Mutating a nanobody against the KH-like domain of Der

The target is the KH-like domain of the GTPase Der from Porphyromonas gingivalis.

Target sequence: TRIPTHKLNEVMLPIIEATPPPATKGKYIKIKYVMQLPTAVPSFAFFANLPQWVKEPYKRFLENQIRAHWDFCGTPINIFIREK

Starting nanobody, numbered sequentially along the chain: DVQLVESGGGLVQAGGSLRLSCAASGFTFSKYNMYWGRQAPGKGREWVSGIVAKNDKAAYASSVKGRFTISRDNAKNTLYLQMNNLKPEDTALYYCAKLNYNPDDDSSTSYEEYWGQGTQVTVSS

The predicted pose of the binder on its target:
């Protein structure tokens, strides 16, 4: 399933606004937008100011929200956090 | 045990209003972000609105922004969703959710979700 970038952001950004990555050692992380990469395995890049501070549990939260809104039939999904 | 019980659903005509309530127990209500979701028949679950515990800042899905208002009453351990100008596409089972999430401490956050059973909202044209 290929999700248009505008739809992906329309759904995901309010969720992230309500549940931002938890602060780690005083570092506050802002995720600015998301897009699906053109890959065989569904892959999503979230662009953030401090990508190194986004931990694996939060990536799993993002994956779970994507799976809740779009059906990937249990296939693997890759979540990447990249510097904007 | 975490318990979330939704109420206030029903049948309403397009353009009408409903107020949903979610009674919470089994955790310190005021410390946790809360959100509403909905699921229409044959569709996936849709995140509708969330409220941040620390400052009551609210966020909304684009489809409901300007029409729905989330709020909470910590003295009553109750989450609310005021739904105005309802449309047939708002027809869904509405549920509240608690996320095991601490915005200030990633080590105490597990992201476990707790859901109520939901309350049905049906909007006729």
């Amino acid at each position: 399933t290929r999700i248009p970038t505008h739809k992906l952001n329309e759904v995901m950004l309010p969720i992230i606004e309500a549940t931002p990555p938890p602060a780690t050692k005083g570092k506050y992380i802002k995720i600015k937008y998301v897009m699906q990469l053109p890959t065989a395995v569904p892959s999503f890049a979230f662009f953030a100011n401090l990508p190194q501070w986004v931990k694996e549990p939060y990536k799993r939260f993002l994956e779970n929200q994507i799976r809740a809104h779009w059906d990937f039939c249990g296939t693997p999904i890759n979540i990447f956090i990249r510097e904007k | 045990d975490v318990q979330l019980v939704e109420s206030g659903g029903g049948l309403v005509q397009a353009g009408g209003s409903l107020r949903l309530s979610c009674a919470a127990s089994g955790f310190t209500f005021s410390k946790y972000n809360m959100y509403w979701g909905r699921q229409a028949p044959g569709k996936g679950r849709e995140w509708v609105s969330g409220i941040v515990a620390k400052n009551d800042k609210a966020a909304y899905a684009s489809s409901v922004k300007g029409r729905f208002t989330i709020s909470r009453d910590n003295a009553k351990n109750t989450l609310y969703l005021q739904m105005n100008n309802l449309k047939p596409e708002d027809t869904a089972l509405y549920y509240c959710a608690k996320l095991n999430y601490n915005p200030d401490d990633d080590s105490s956050t597990s992201y476990e979700e707790y859901w109520g059973q939901g309350t049905q909202v049906t909007v006729s044209s």

All structures and outcomes here are computed predictions, and real binding may differ.

Round 1 makes V52L and Y111S in the starting design, our first reference. Within the binder, these changes are predicted to decrease affinity sharply. In the reference, Val52 in CDR2 rests on target Ala18, and Tyr111 in CDR3 lies against target Pro22, Pro57, Tyr58 and Phe61. The variant cannot be placed reliably on the target. Serine is probably too small to cover that ring-rich patch, though either mutation could be responsible, and neither is kept.

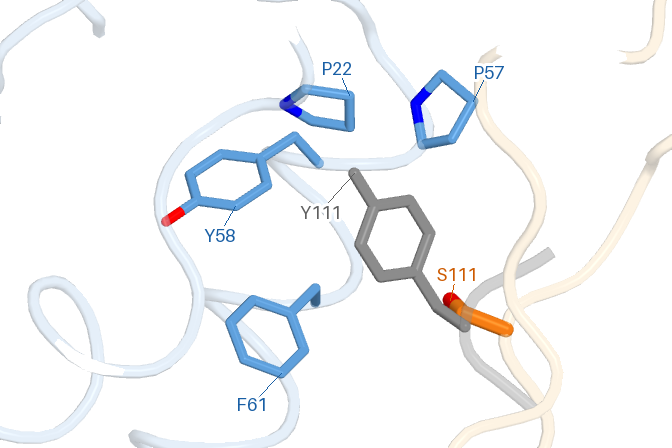
Y111S is laid onto the reference pose, with the old side chain gray, the new one orange, and target Pro22, Pro57, Tyr58 and Phe61 blue. Each close-up shows one of several predicted models, with close polar atoms joined by dashes; the text goes by what most predictions agree on, which may be fewer bonds.

Round 2 pairs N33W with Y111A. After these mutations, the binder is expected to bind far more loosely, and the reference stands. Binder Asn33, in CDR1, hydrogen-bonds to the backbone of target Ala18. Tryptophan may be too bulky for that role, while alanine strips the ring from binder position 111. No dependable complex emerges to separate the two effects.

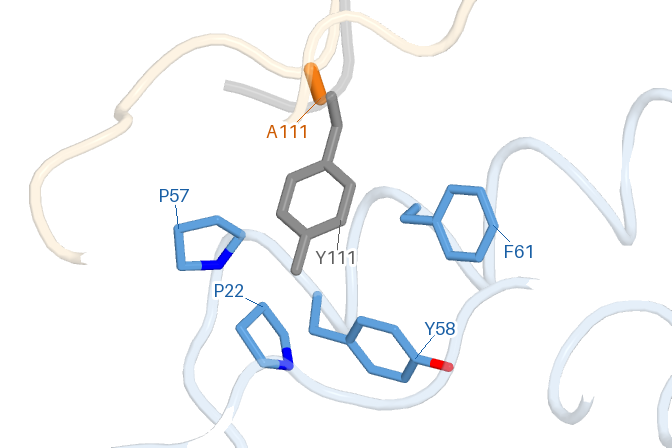
Y111A is overlaid on the reference pose beside target Pro22, Pro57, Tyr58 and Phe61.

Round 3 introduces Y101F and D106F, both in CDR3. Once they are made, the binder is predicted to grip the target more tightly than the reference does. Binder Tyr101 lies against target Thr19, Pro20 and Pro22 and hydrogen-bonds to the Pro20 backbone; Phe101 gives up that bond and sits on Pro22 and Tyr58. Binder Asp106 only grazes the target, whereas Phe106 presses on its Pro22 and Pro57. Binder Tyr111 also trades target Pro22 and Tyr58 for Arg60. Aromatic faces stack well on proline, which may explain the gain, although neither mutation can be credited alone. This variant becomes the reference.

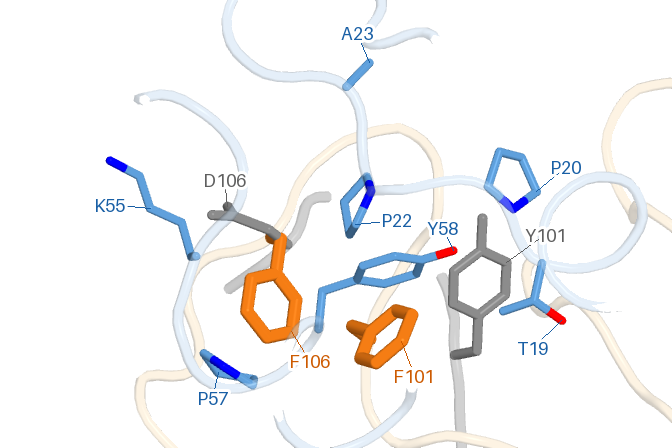
Y101F and D106F are shown with target Thr19, Pro20, Pro22, Pro57 and Tyr58.

Round 4 tries G50Y and A58N in CDR2. Taken together, they appear in the prediction to disfavor binding strongly. Binder Gly50 and Ala58 lightly brush target Ala18 and Glu17, respectively, and the variant has no convincing bound arrangement. One possibility is that a tyrosine has no room where glycine sits beside this target helix. Both mutations are dropped.

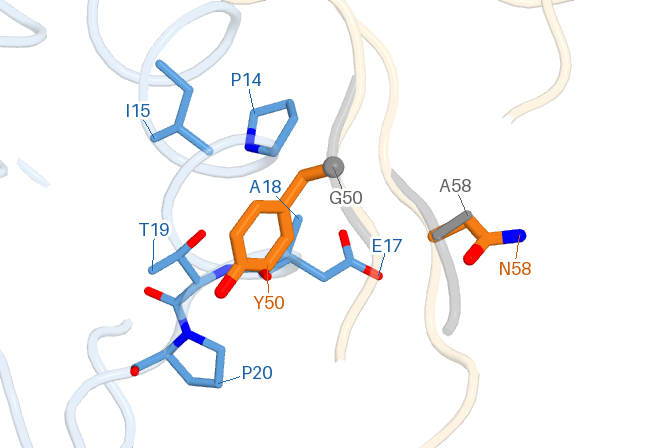
G50Y and A58N are overlaid on the reference pose near target Pro14, Ile15, Glu17 and Ala18.

Round 5 combines V52L with E113F. Following these mutations, the modelled complex shows badly impaired binding, so the reference is retained. Binder Val52 sits on target Ala18, while Glu113 in CDR3 just reaches target Gln65. The variant's placement is uncertain. Leucine may crowd a snug site, or phenylalanine may suit the polar glutamine poorly.

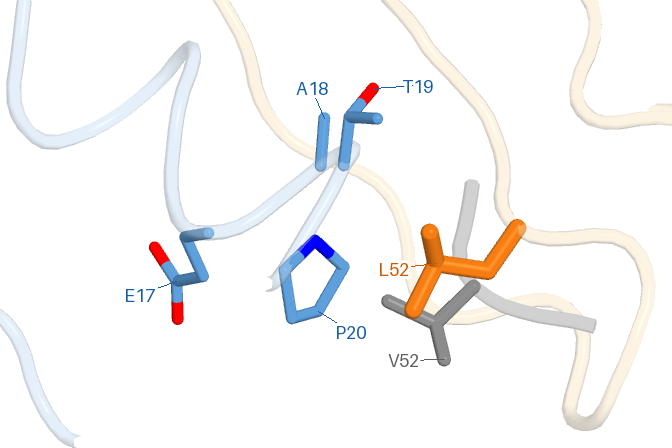
V52L is shown with target Glu17, Ala18, Thr19 and Pro20.

Round 6 tests Y111S alone. With it in place, predicted binding falls steeply, and the mutation is discarded. In the reference, binder Tyr111 nestles against Pro57, Arg60, Phe61 and Asn64 on a target helix and hydrogen-bonds to Asn64. With serine, the binder finds no well-defined position. A hydroxyl by itself seems insufficient without the ring's reach and surface, and this loss could account for round 1 as well.

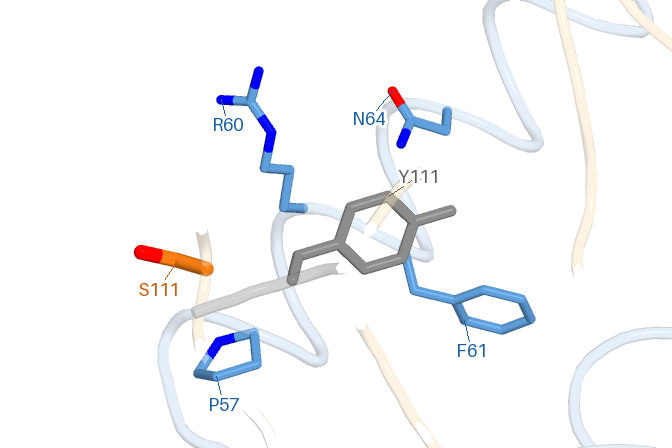
Y111S is shown with target Pro57, Arg60, Phe61 and Asn64.

Round 7 makes Y35W in CDR1 and S108W in CDR3. These changes greatly decrease the binder's computed affinity. Binder Tyr35 skims target Gln65, whereas Trp35 hydrogen-bonds to target Thr19 and leans on Phe61 and Gln65. Binder Ser108 skims target Pro57, whereas Trp108 covers Pro22, Pro57 and Tyr58. Binder Glu113 also gains a hydrogen bond to target Gln65. The added contacts do not explain the result, a reminder that more contact need not mean a better design. The reference is unchanged.

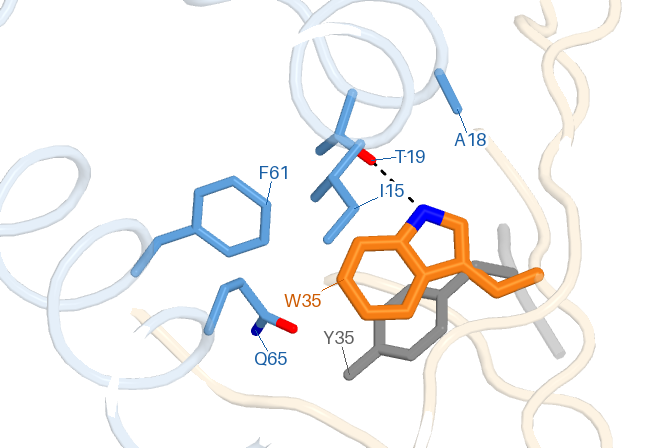
Y35W is shown with target Ile15, Ala18, Thr19, Phe61 and Gln65.

Round 8 tries N33D. After this mutation, the binder is expected to bind much more loosely, so asparagine stays. Binder Asn33 now makes only glancing contact with target Ala18, Thr19 and Pro20, yet the aspartate variant has no trustworthy fit. The two side chains are nearly the same shape, which suggests that the cost comes from adding a negative charge or losing a hydrogen-bond donor.

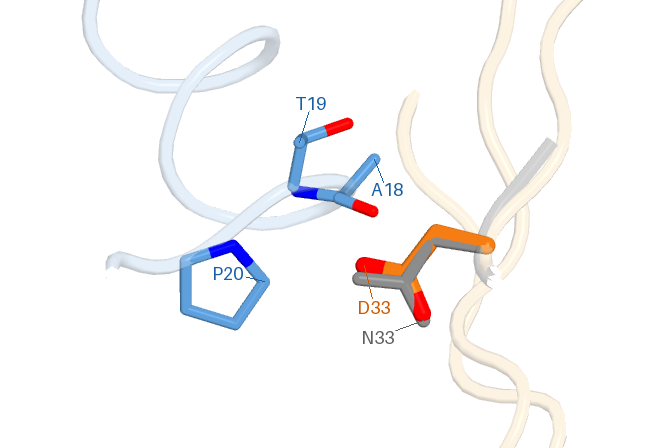
N33D is overlaid on the reference pose beside target Ala18, Thr19 and Pro20.

Round 9 pairs D105Y with Y111S. Once both are made, the binder is predicted to hold the target far more loosely than the reference does. Binder Asp105, in CDR3, scarcely meets target Ala23, and the new contacts cannot be read reliably. Losing binder Tyr111 is enough to explain the drop, and Tyr105 does not rescue it. Neither is carried forward.

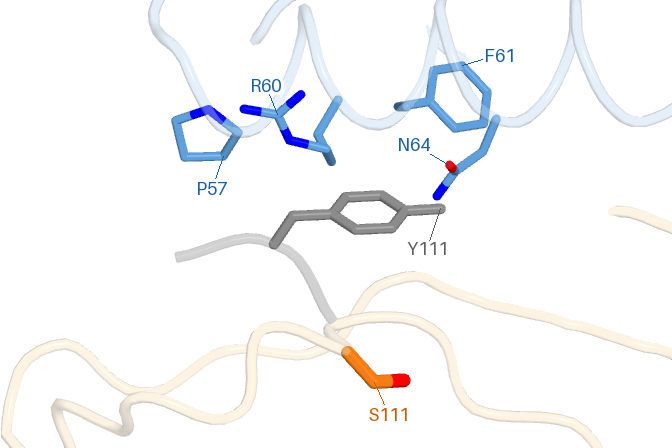
Y111S is overlaid on the reference pose with target Pro57, Arg60, Phe61 and Asn64.

Round 10 combines the reversion F101Y with Y111S. As a pair, they are computed to disfavor binding heavily, and both are set aside. Binder Phe101 rests on target Pro22 and Tyr58 in the reference, but the variant has no clear docking position. Since Y111S is so damaging alone, this says little about the hydroxyl restored at binder position 101.

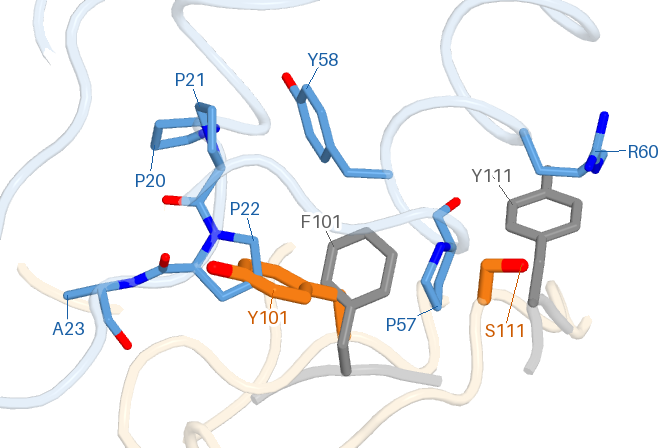
F101Y and Y111S are overlaid on the reference pose near target Pro20, Pro22, Pro57, Tyr58 and Arg60.

Round 11 introduces A59E and E113H. Following them, the complex shows severely impaired binding in the prediction, and the reference holds. Binder Ala59, in CDR2, fits against target Pro14 and Glu17, while binder Glu113 is marginal at target Gln65. The variant's geometry is unresolved, but a glutamate replacing alanine could both crowd the helix and repel target Glu17. The histidine may contribute too.

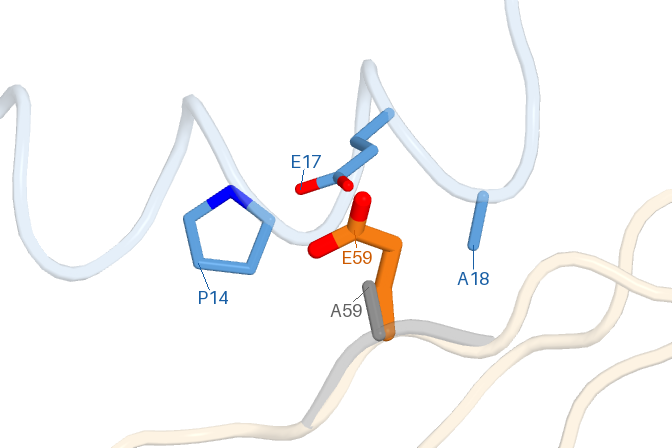
A59E is overlaid on the reference pose beside target Pro14, Glu17 and Ala18.

Round 12 makes D104R and Y111A. With these in place, expected binding falls a long way, and neither is adopted. Binder Asp104, in CDR3, only brushes target Ala23, and no credible complex shows where arginine would go. The likelier cause is alanine, which cannot replace binder Tyr111's packing on the target helix or its bond to target Asn64.

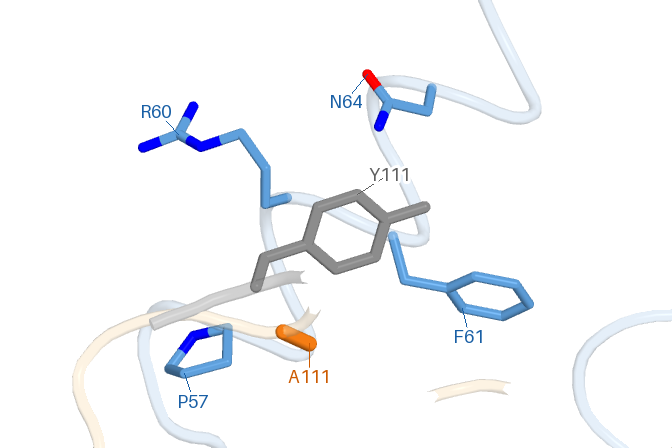
Y111A is overlaid on the reference pose with target Pro57, Arg60, Phe61 and Asn64.

Round 13 tests K57G in CDR2. This change is predicted to decrease the binder's affinity drastically. Binder Lys57 lies along target Glu17 and forms a salt bridge with it; with glycine, the binder has no settled placement. Losing the charge pair is a plausible cause, although glycine may also loosen the loop. Lysine is retained.

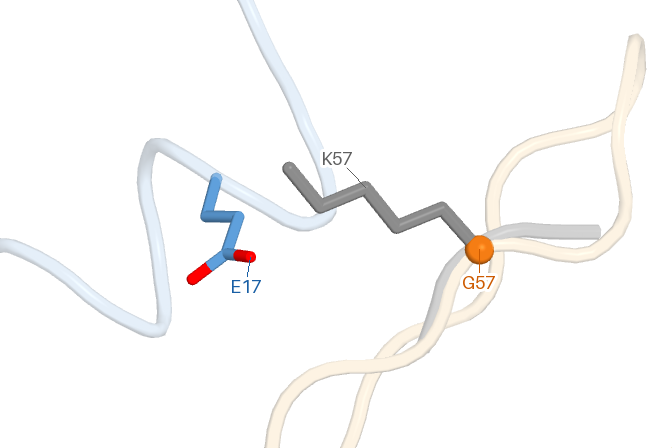
K57G is overlaid on the reference pose next to target Glu17.

Round 14 tries T109W in CDR3. After it, the binder is expected to bind about as before. Binder Thr109 grazes target Pro57, while Trp109 lies against target Lys55. The position seems peripheral, with room for a large ring but little to gain from it. The reference keeps threonine.

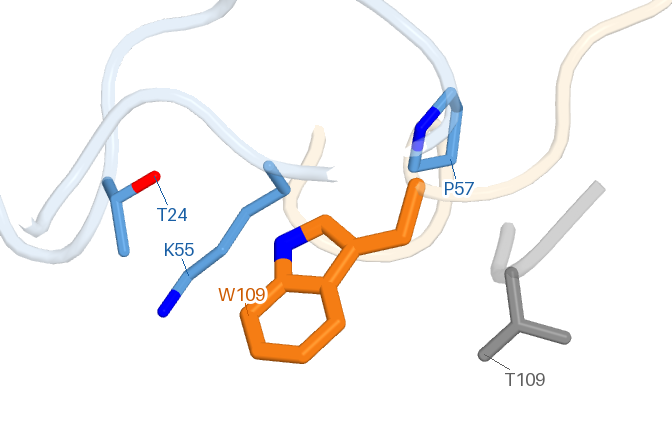
T109W is shown with target Thr24, Lys55 and Pro57, the old binder laid onto the new pose.

Round 15 pairs S110T with Y111L. Once they are made, the modelled grip is far weaker than the reference's, and both are left behind. Binder Ser110 has only faint contact with target Pro57, and the variant cannot be positioned with confidence. Leucine is hydrophobic but lacks the flat ring and hydroxyl of binder Tyr111, so hydrophobicity alone may not suffice there, though the threonine's share is unknown.

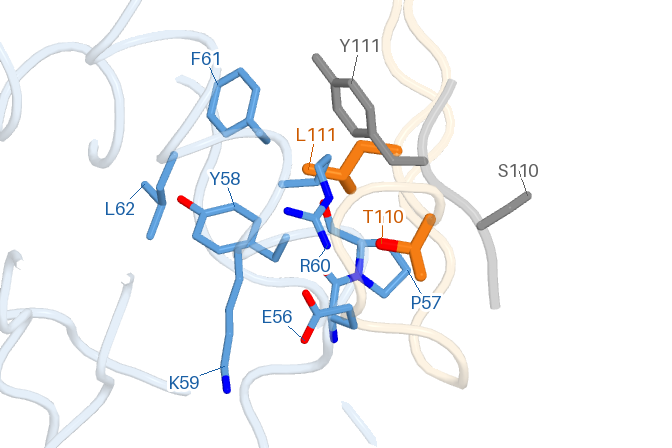
S110T and Y111L are overlaid on the reference pose near target Pro57, Tyr58, Arg60 and Phe61.

Round 16 makes P103Y in CDR3. Taken on its own, it is predicted to favor binding. Binder Pro103 and its replacement Tyr103 make the same backbone-to-backbone hydrogen bond with target Ala23, so the contacts do not explain the gain. Perhaps releasing proline's constraint lets the loop settle more comfortably. This variant becomes the reference.

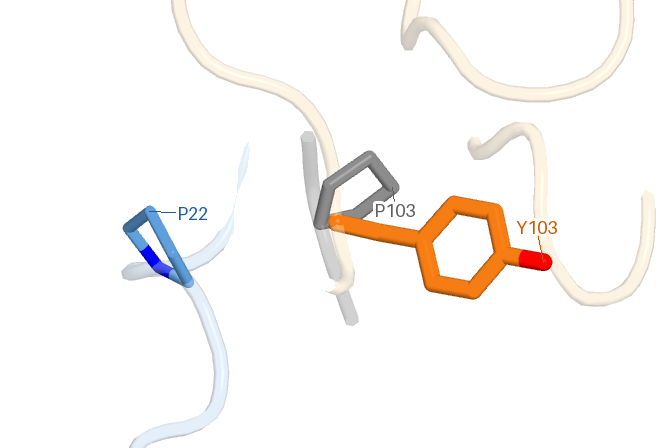
P103Y is shown with target Pro22.

Round 17 combines F101L with T109L. Following these mutations, the modelled complex shows impaired binding, and neither is kept. Binder Phe101 now spans target Pro22, Pro57 and Tyr58; Leu101 retains Pro57 and Tyr58 but loses Pro22. Binder Phe106 also loses its packing on target Thr24. Binder Leu109, like threonine, only skims target Pro57, so the missing ring is the likelier cause, though it is not tested alone.

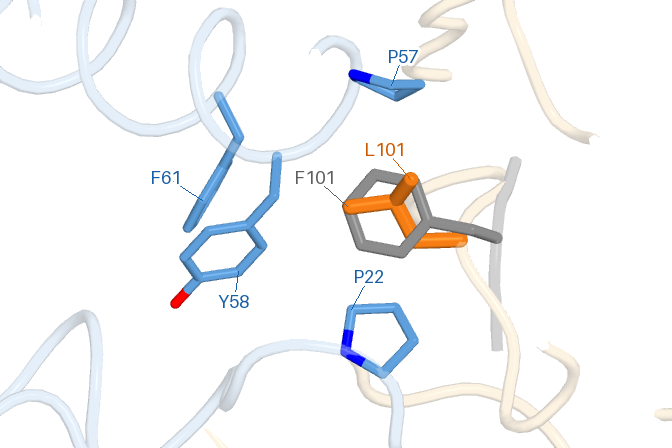
F101L is shown with target Pro22, Pro57, Tyr58 and Phe61.

The best design overall comes from round 16. It carries Y101F, P103Y and D106F, has a confidently modelled interface, and is predicted to bind far better than the starting nanobody.

Final sequence: DVQLVESGGGLVQAGGSLRLSCAASGFTFSKYNMYWGRQAPGKGREWVSGIVAKNDKAAYASSVKGRFTISRDNAKNTLYLQMNNLKPEDTALYYCAKLNFNYDDFSSTSYEEYWGQGTQVTVSS

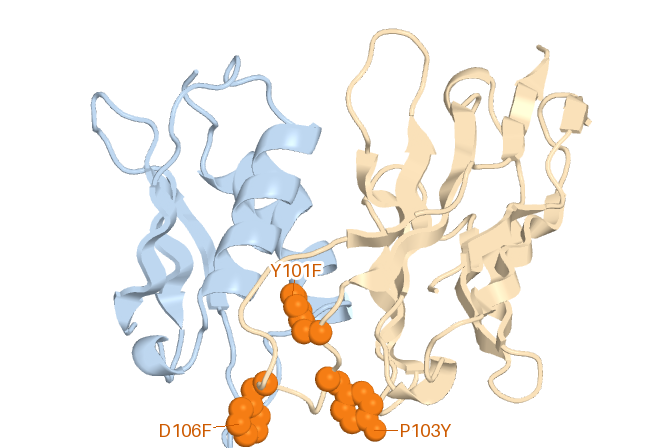
The final complex shows the target in pale blue and the binder in pale orange, with the side chains from Y101F, P103Y and D106F as orange spheres.

Against this target, the predictions favor an aromatic CDR3. Binder Tyr111 covers target Pro57, Arg60 and Phe61 and hydrogen-bonds to Asn64, and every variant lacking it fares much worse. Binder Phe101 bridges target Pro22, Pro57 and Tyr58, while Phe106, introduced with it, ends up on the target loop from Ala23 to Lys25. At binder position 103, tyrosine is preferred to proline and preserves the backbone bond to target Ala23.

Along the target's Pro14 to Pro20 stretch, the predictions favor keeping binder Asn33 neutral and Lys57 positive, the latter opposite target Glu17. Paired mutations suggest, less firmly, keeping binder Gly50, Val52 and Ala59 compact. The final interface also uses binder Tyr35 at target Gln65, Trp47 at target Pro14, Ile15, Ala18 and His69, Ser62 at target Glu10, and Leu99 at target Phe61, though the last three binder positions are never varied. The predictions argue against shrinking the binder's rings at 101 and 111, placing acidic side chains near target Glu17 and Ala18, and adding tryptophans merely to make more contact.